# Mutating a minibinder against a HEPN domain-containing protein

Target, a HEPN domain-containing protein: MREASWKDCLEKNSSMRISPDIERAKSLIETSEERISIVGEIDERNANFIFEDYYSSLLEILHALVLLNGYKVTNHICLGYYLRDILKREDLFIIFDDLRYKRNSLTYYGRRMDFGTAMESIEKSKMLIREVKKFVDIALRRKS

Starting binder: SKEEELEEMEYRFEQVKFVAKFMGENDPLYLAAKAAYEKKDIEAFDKYANLQFNAFAKYLRSQ

In silico complex, binder last:
């Protein structure tokens, strides 16, 4: 049965309390930024694969955020619950969960998005990366 | 399985309703998604929910 909340994630050990891991968080941020810095021109042939790159960068930024706050997360939906339940951003959660749904459909069922949907999913990922980075910046300032 | 797909549709319908609070309950995409949900038409629901969520994301980017 799927986790239903951040609290449930902690109870099921899909999210685990750890000592804040600043160095790993910084490494993930760097990896995330490098991943998207090498993306070239997007077309109908590569848009779904480029979406996967942006989704991976989004995950890296989300993992960095929870690591800075003393958590390790193993289930992607639990990163969404952190946005919803801890950061109180249900608007961002809905967009993240839509991206998670699309990525799972692509990865596990081979269902490619049409070009327009893929481009919109890339834009959603960019917006979420930007918004989550604001929280990462706040968390990094607290550690300095 | 179809049971898992129906459960996912029910889960996503809660999100569709949340979006309607921002985009309006008279929004044609909401009404289409709701009608598809009531018919348990998974394919139509996925189509209209996707379009509604795209519109919501564009709204958020404009803020």
């Amino acid at each position: 049965m799927r986790e239903a909340s951040w609290k449930d994630c902690l109870e099921k050990n899909s999210s685990m309390r750890i000592s804040p891991d600043i160095e790993r968080a910084k490494s993930l941020i760097e990896t995330s930024e490098e991943r998207i810095s090498i993306v070239g021109e997007i077309d109908e042939r590569n848009a779904n694969f480029i979406f996967e790159d942006y989704y991976s960068s989004l995950l890296e930024i989300l993992h960095a955020l929870v690591l800075l706050n003393g958590y390790k997360v193993t289930n992607h939906i639990c990163l969404g619950y952190y946005l919803r339940d801890i950061l109180k951003r249900e608007d961002l959660f809905i967009i993240f969960d839509d991206l998670r749904y699309k990525r799972n459909s692509l990865t596990y069922y081979g269902r490619r998005m049409d070009f327009g949907t893929a481009m919109e999913s890339i834009e959603k990922s960019k917006m979420l990366i930007r918004e989550v980075k604001k929280f990462v910046d706040i968390a990094l300032r607290r550690k300095s | 399985s179809k049971e898992e797909e129906l459960e996912e549709m029910e889960y996503r319908f809660e999100q569709v309703k949340f979006v309607a609070k921002f985009m309006g309950e008279n929004d044609p995409l909401y009404l289409a998604a709701k009608a598809a949900y009531e018919k348990k038409d998974i394919e139509a629901f996925d189509k209209y929910a996707n379009l509604q969520f795209n519109a919501f994301a564009k709204y958020l980017r404009s803020q």

All structures and outcomes described here were computed, not measured.

## Round 1: Asn54Ser

Asn54, in the binder's helix 3, lay against target Glu120 and hydrogen-bonded to target Lys124. In the prediction, Asn54Ser appeared detrimental to binding and was discarded. The mutant could not be placed reliably, but serine may have been too short to reach these partners.

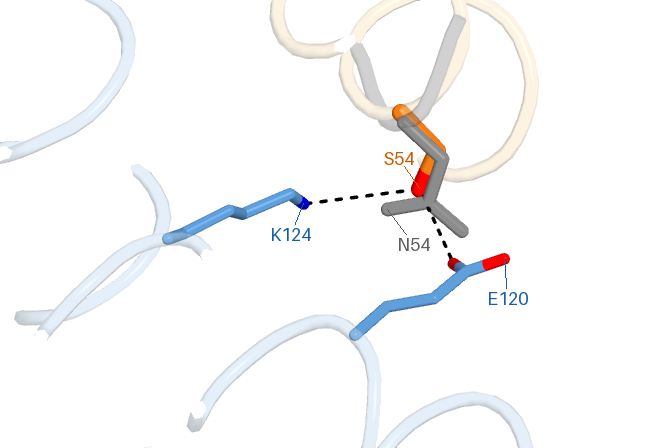
Asn54Ser beside target Glu120 and Lys124, with the old side chain gray, the new one orange and target residues blue. Only one of the repeated predictions is pictured each time, with dashes for its possible hydrogen bonds; the discussion ignores those that don't recur across predictions.

## Round 2: Asn54Asp + Lys58Arg

Both helix 3 residues touched target Glu120, and Asn54 also bonded to target Lys124. The predicted effect of Asn54Asp + Lys58Arg on affinity was beneficial, and the mutant became the parent sequence. Asp54 formed a salt bridge with target Lys124, and Arg58 another with target Glu120. Together these probably outweighed repulsion between Asp54 and the target's Asp98 and Glu120.

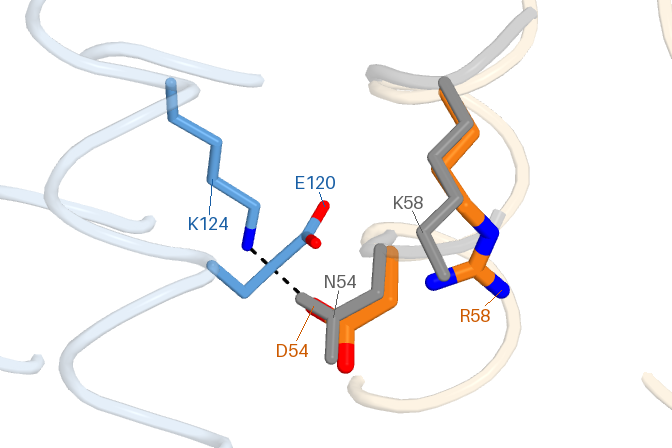
Asn54Asp + Lys58Arg with target Glu120 and Lys124.

## Round 3: Asn50Trp + Arg58Val

In helix 3, Asn50 grazed target Asp98 and Lys102, while Arg58 paired with target Glu120. Modelled affinity after Asn50Trp + Arg58Val was greatly reduced, and both were dropped. Tryptophan spread across target Tyr101, Lys102, Ser105, Arg111 and Met113, valine lost contact, and the binder shifted. The added bulk, the missing salt bridge or both could have been responsible.

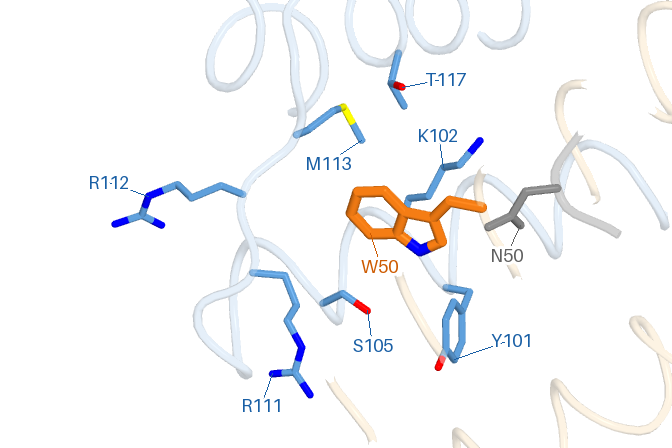
Asn50Trp among target Tyr101, Lys102, Ser105, Arg111 and Met113.

## Round 4: Asn50Ser

Asn50 still only brushed target Asp98 and Lys102. In silico, Asn50Ser raised affinity, and it was retained. Serine hydrogen-bonded to target Lys102. Binder Arg12 gained a salt bridge to target Asp98, and binder Asp46 a hydrogen bond to target Tyr101. Although some packing was lost elsewhere, a small polar residue seemed to let these neighbours settle into place.

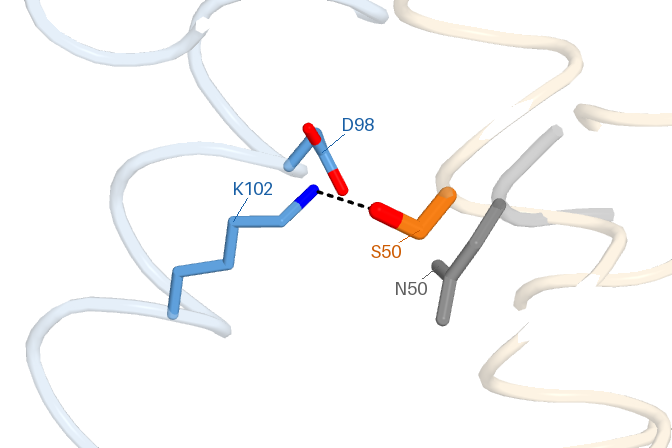
Asn50Ser with target Asp98 and Lys102.

## Round 5: Asp46Phe + Leu60Tyr

Along helix 3, Asp46 hydrogen-bonded to target Tyr101 and Leu60 rested on target Asp91. Asp46Phe + Leu60Tyr appeared strongly detrimental to predicted binding and was rejected. Phe46 still touched target Tyr101 but could not keep the hydrogen bond. Tyr60 bonded to target Arg89 and met target Asp91, Leu92 and Met127. The lost bond or a poorly accommodated ring may have outweighed these additions.

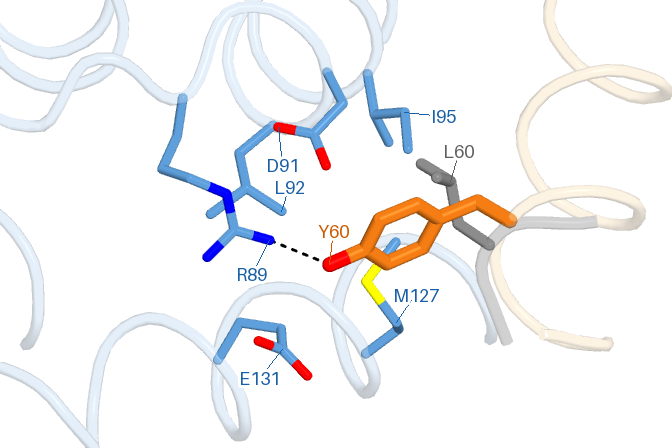
Leu60Tyr near target Arg89, Asp91, Leu92 and Met127.

## Round 6: Gln15His + Gln52Leu

Gln15, in helix 1, touched target Ile94 and hydrogen-bonded to target Asp97; Gln52, in helix 3, had no lasting target partner. The computed effect of Gln15His + Gln52Leu on affinity was beneficial, and both entered the parent sequence. His15 lay against target Phe93, Ile94 and Asp97, while Leu52 stayed off the interface. A compact polar ring plausibly suited this partly hydrophobic patch, although leucine might also have stabilized its helix.

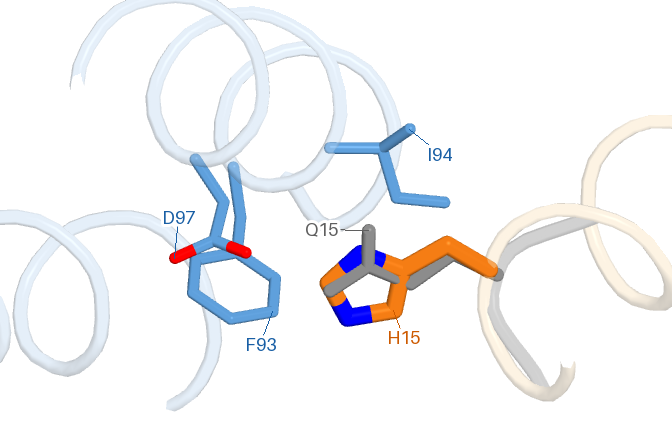
Gln15His with target Phe93, Ile94 and Asp97.

## Round 7: Tyr11Gln + Arg12Lys

In helix 1, Tyr11 leaned on target Asp97, while Arg12 paired with target Asp98 and touched target Tyr101. Predicted affinity after Tyr11Gln + Arg12Lys was sharply reduced, so the parent sequence stood. The binder sat differently, and neither new residue held a contact. Lysine preserved the charge, which suggested that arginine's flat guanidinium group or tyrosine's ring had mattered.

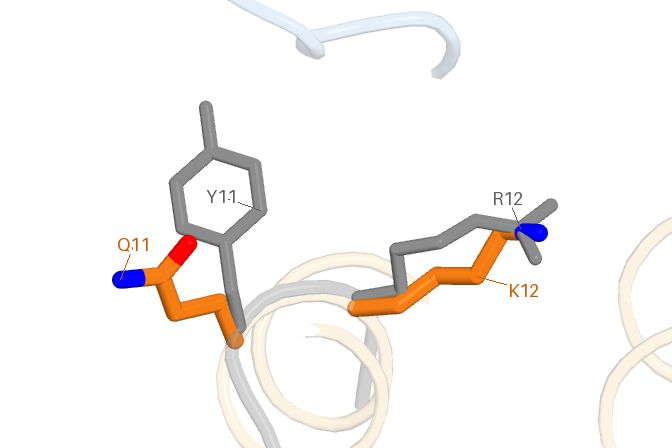
Tyr11Gln + Arg12Lys, with the parent binder superimposed on the new pose and no target residue near enough to draw.

## Round 8: Tyr11Phe + Arg12Lys

This pair kept a ring where Tyr11 met target Asp97 but again replaced the arginine beside target Asp98 and Tyr101. In silico, Tyr11Phe + Arg12Lys lowered affinity and was set aside. The binder again changed position, bringing Phe11 against target Tyr101, Asn104, Ser105 and Tyr109, while Lys12 merely skimmed target Tyr101. Suspicion fell on the shared Arg12Lys, though it was not tested alone.

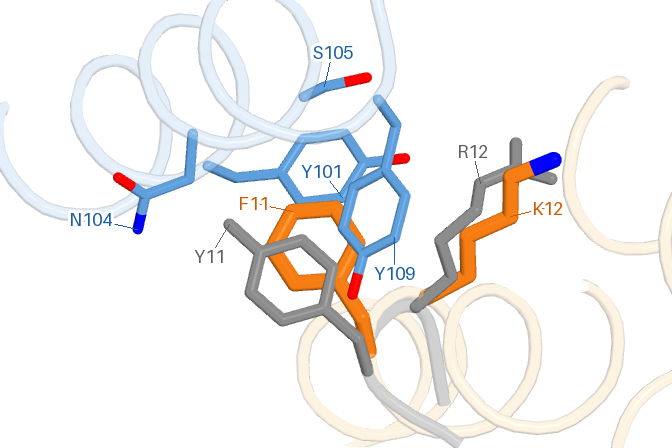
Tyr11Phe + Arg12Lys near target Tyr101, Asn104, Ser105 and Tyr109, with the parent binder superimposed on the new pose.

## Round 9: Glu8Lys + Arg12Glu + Asp54Glu

Glu8 and Arg12 in helix 1 and Asp54 in helix 3 formed salt bridges with target Arg2, Asp98 and Lys124, respectively. Glu8Lys + Arg12Glu + Asp54Glu appeared severely detrimental to modelled binding and was discarded. No dependable complex emerged. The two charge reversals probably turned attraction into repulsion, and the effect of lengthening residue 54 could not be separated.

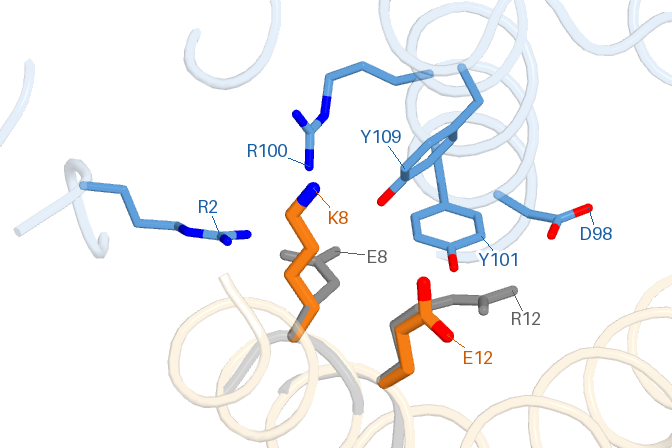
Glu8Lys + Arg12Glu overlaid on the parent pose, near target Arg2, Asp98, Arg100, Tyr101 and Tyr109.

## Round 10: Phe56His

Phe56, in helix 3, nestled against target Asp91 and Ile95. The expected effect of Phe56His on affinity was strongly detrimental, and phenylalanine stayed. Histidine made no persistent contact, and binder Leu60 also parted from target Asp91. The smaller, more polar ring was probably a poor cover for the target's hydrophobic Ile95.

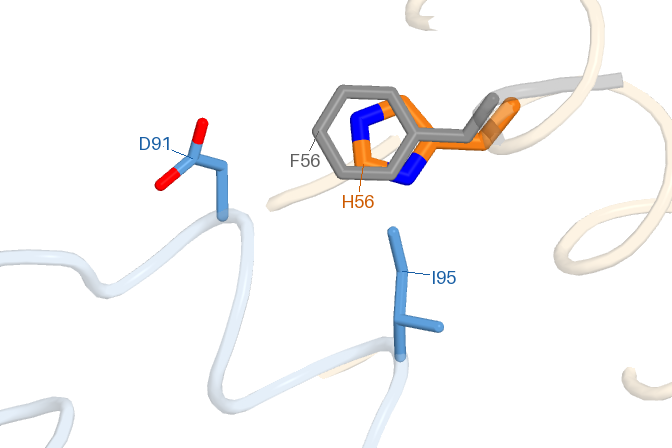
Phe56His with target Asp91 and Ile95.

## Round 11: Lys2Tyr + Phe22Val + Arg61Met

Lys2 and Phe22, in helix 1, had no stable target contacts, whereas Arg61, in helix 3, touched target Met127. Computed affinity after Lys2Tyr + Phe22Val + Arg61Met was improved, and all three were carried forward. Met61 kept the same partner, and the other two stayed unengaged. A nonpolar side chain may have suited the target's methionine better, but the contacts did not explain the gain.

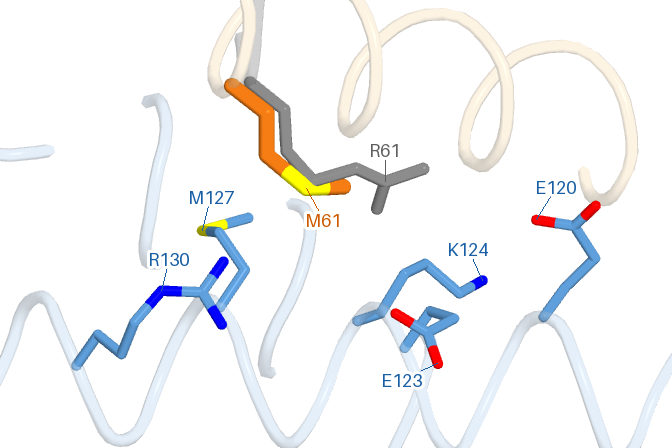
Arg61Met near target Glu120, Glu123, Lys124, Met127 and Arg130.

## Round 12: His15Gln + Ala57Gly

His15 covered target Phe93, Ile94 and Asp97, and Ala57, in helix 3, abutted target Lys124. In silico, His15Gln + Ala57Gly lowered affinity, and neither was kept. Glutamine recovered its hydrogen bond to target Asp97, but glycine scarcely reached target Ile95 and Lys124. The cost may have come from losing histidine's ring or alanine's methyl group, or from glycine loosening the helix.

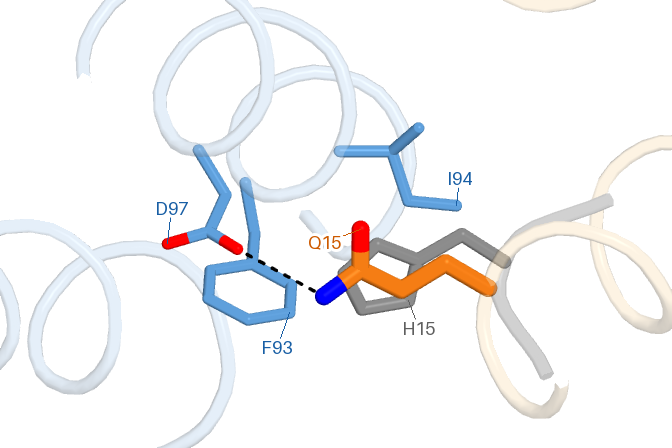
His15Gln with target Phe93, Ile94 and Asp97.

## Round 13: Glu8Trp + Leu60Phe

Glu8 paired with target Arg2, touched target Tyr101 and lay near the like-charged target Asp97; Leu60 met target Asp91. Glu8Trp + Leu60Phe appeared highly detrimental to predicted binding and was rejected. Trp8 contacted target Arg100, Tyr101 and Tyr109, hydrogen-bonding to the last, and Phe60 additionally reached target Leu92, Ile95, Met127 and Glu131. The broader contact perhaps failed to offset the lost salt bridge or crowding at position 60.

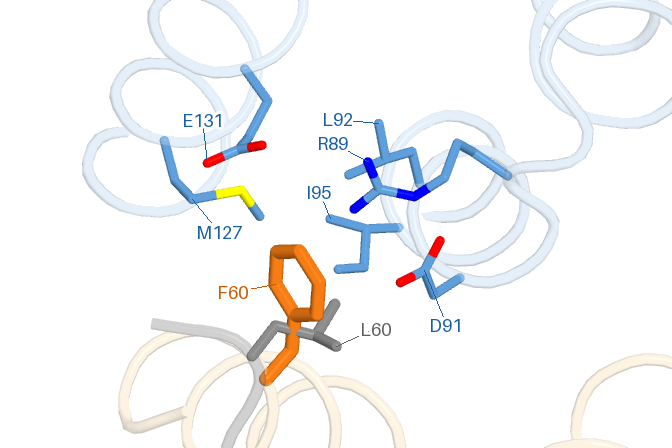
Leu60Phe among target Asp91, Leu92, Ile95, Met127 and Glu131.

## Round 14: Leu60Pro

Leu60 rested on target Asp91 near the end of helix 3. The modelled effect of Leu60Pro on affinity was severely detrimental, so leucine remained. Proline lost that contact, and binder Met61 left target Met127. Lacking a backbone amide hydrogen, proline probably disturbed the end of the helix.

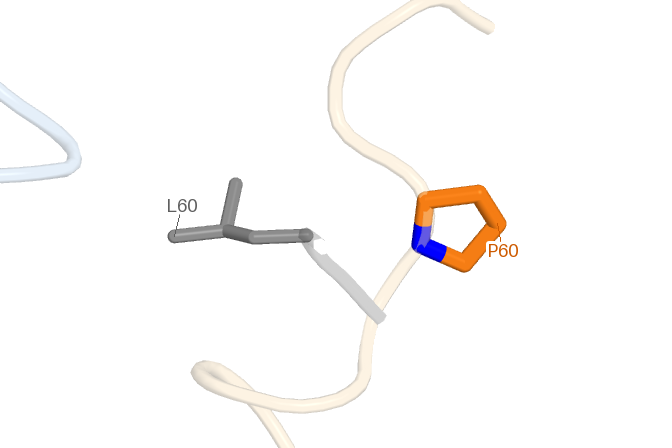
Leu60Pro, with the parent binder superimposed on the new pose and no target residue within drawing range.

## Round 15: His15Tyr + Asp54Tyr

His15 touched target Phe93, Ile94 and Asp97, while Asp54 paired with target Lys124. Predicted affinity after His15Tyr + Asp54Tyr was greatly reduced, and both were dropped. Tyr15 no longer met target Asp97. Tyr54 lay against target Glu120 and Lys124 without a charge to offer, and binder Arg58 lost its own bridge to target Glu120. Breaking these ion pairs was a likely cause, though Tyr15 may have contributed.

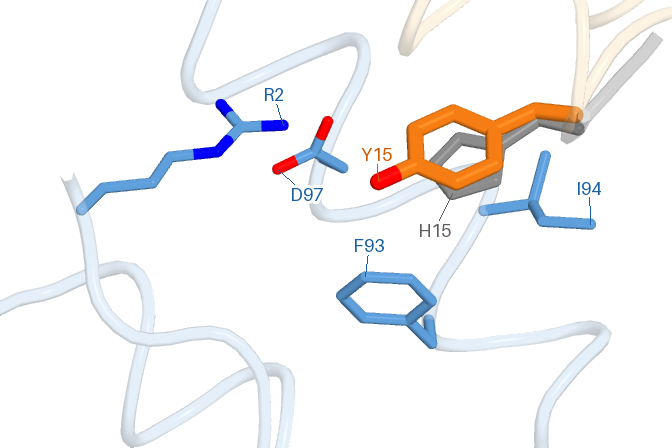
His15Tyr near target Arg2, Phe93, Ile94 and Asp97.

## Round 16: Tyr11Lys + Asp46Met

Tyr11 contacted target Asp97, and Asp46 hydrogen-bonded to target Tyr101. In silico, Tyr11Lys + Asp46Met left affinity about the same, and the parent sequence was kept. Lys11 found no regular partner, Met46 only grazed target Tyr101, and binder Glu8 lost its bridge to target Arg2. These contacts thus seemed dispensable here, adding to the suspicion about Arg12Lys in rounds 7 and 8.

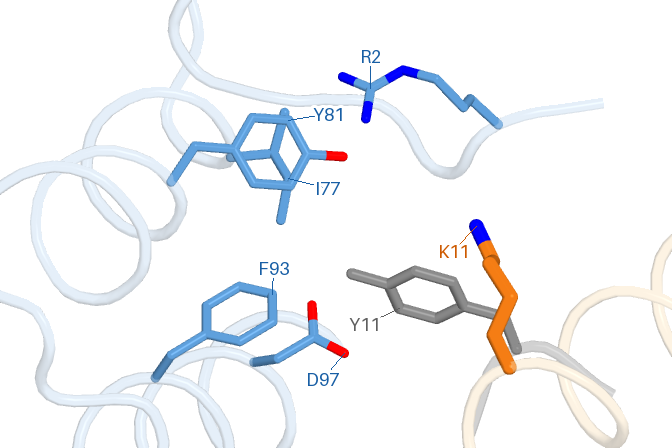
Tyr11Lys near target Arg2, Ile77, Tyr81, Phe93 and Asp97.

## The final design and the target's preferences

The best design came from round 11: SYEEELEEMEYRFEHVKFVAKVMGENDPLYLAAKAAYEKKDIEAFDKYASLLFDAFARYLMSQ

It carried Lys2Tyr + Gln15His + Phe22Val + Asn50Ser + Gln52Leu + Asn54Asp + Lys58Arg + Arg61Met and was predicted to bind far better than the starting binder, through a confidently modelled interface.

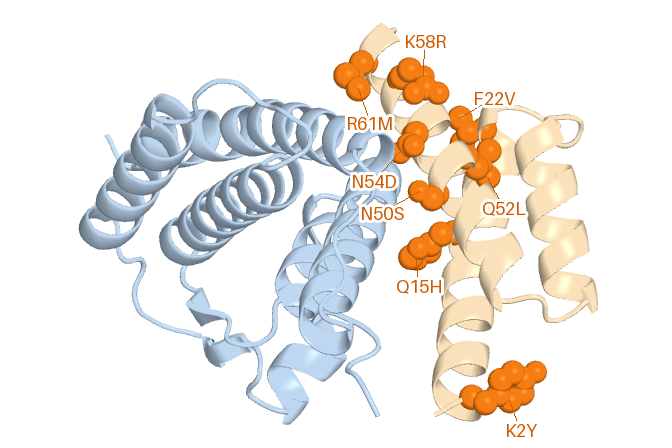
The final complex, with the target pale blue, the binder pale orange and side chains that differ from the start as orange spheres.

The predictions favored hydrophobic packing from helices 1 and 3 around target Ile94 and Ile95. Binder Phe56 had the clearest support, while Phe18, Val19 and Phe53 shared this surface but were never varied. The preferred binder also had histidine at 15, alanine at 57 and methionine at 61, each tested only alongside other mutations, and leucine at 60.

Around this patch, the predictions favored complementary polar groups: binder Arg12 facing target Asp98, binder Asp54 and Arg58 facing target Lys124 and Glu120, and a small hydrogen-bonding serine at 50 facing target Lys102. Binder positions 11 and 46 seemed more tolerant.

They disfavored serine at binder position 54, histidine at 56 and proline at 60. They also disfavored combinations that replaced Arg12, reversed the charges at 8 and 12, or put aromatic rings at 50, 54 or 60, even when those rings touched more of the target.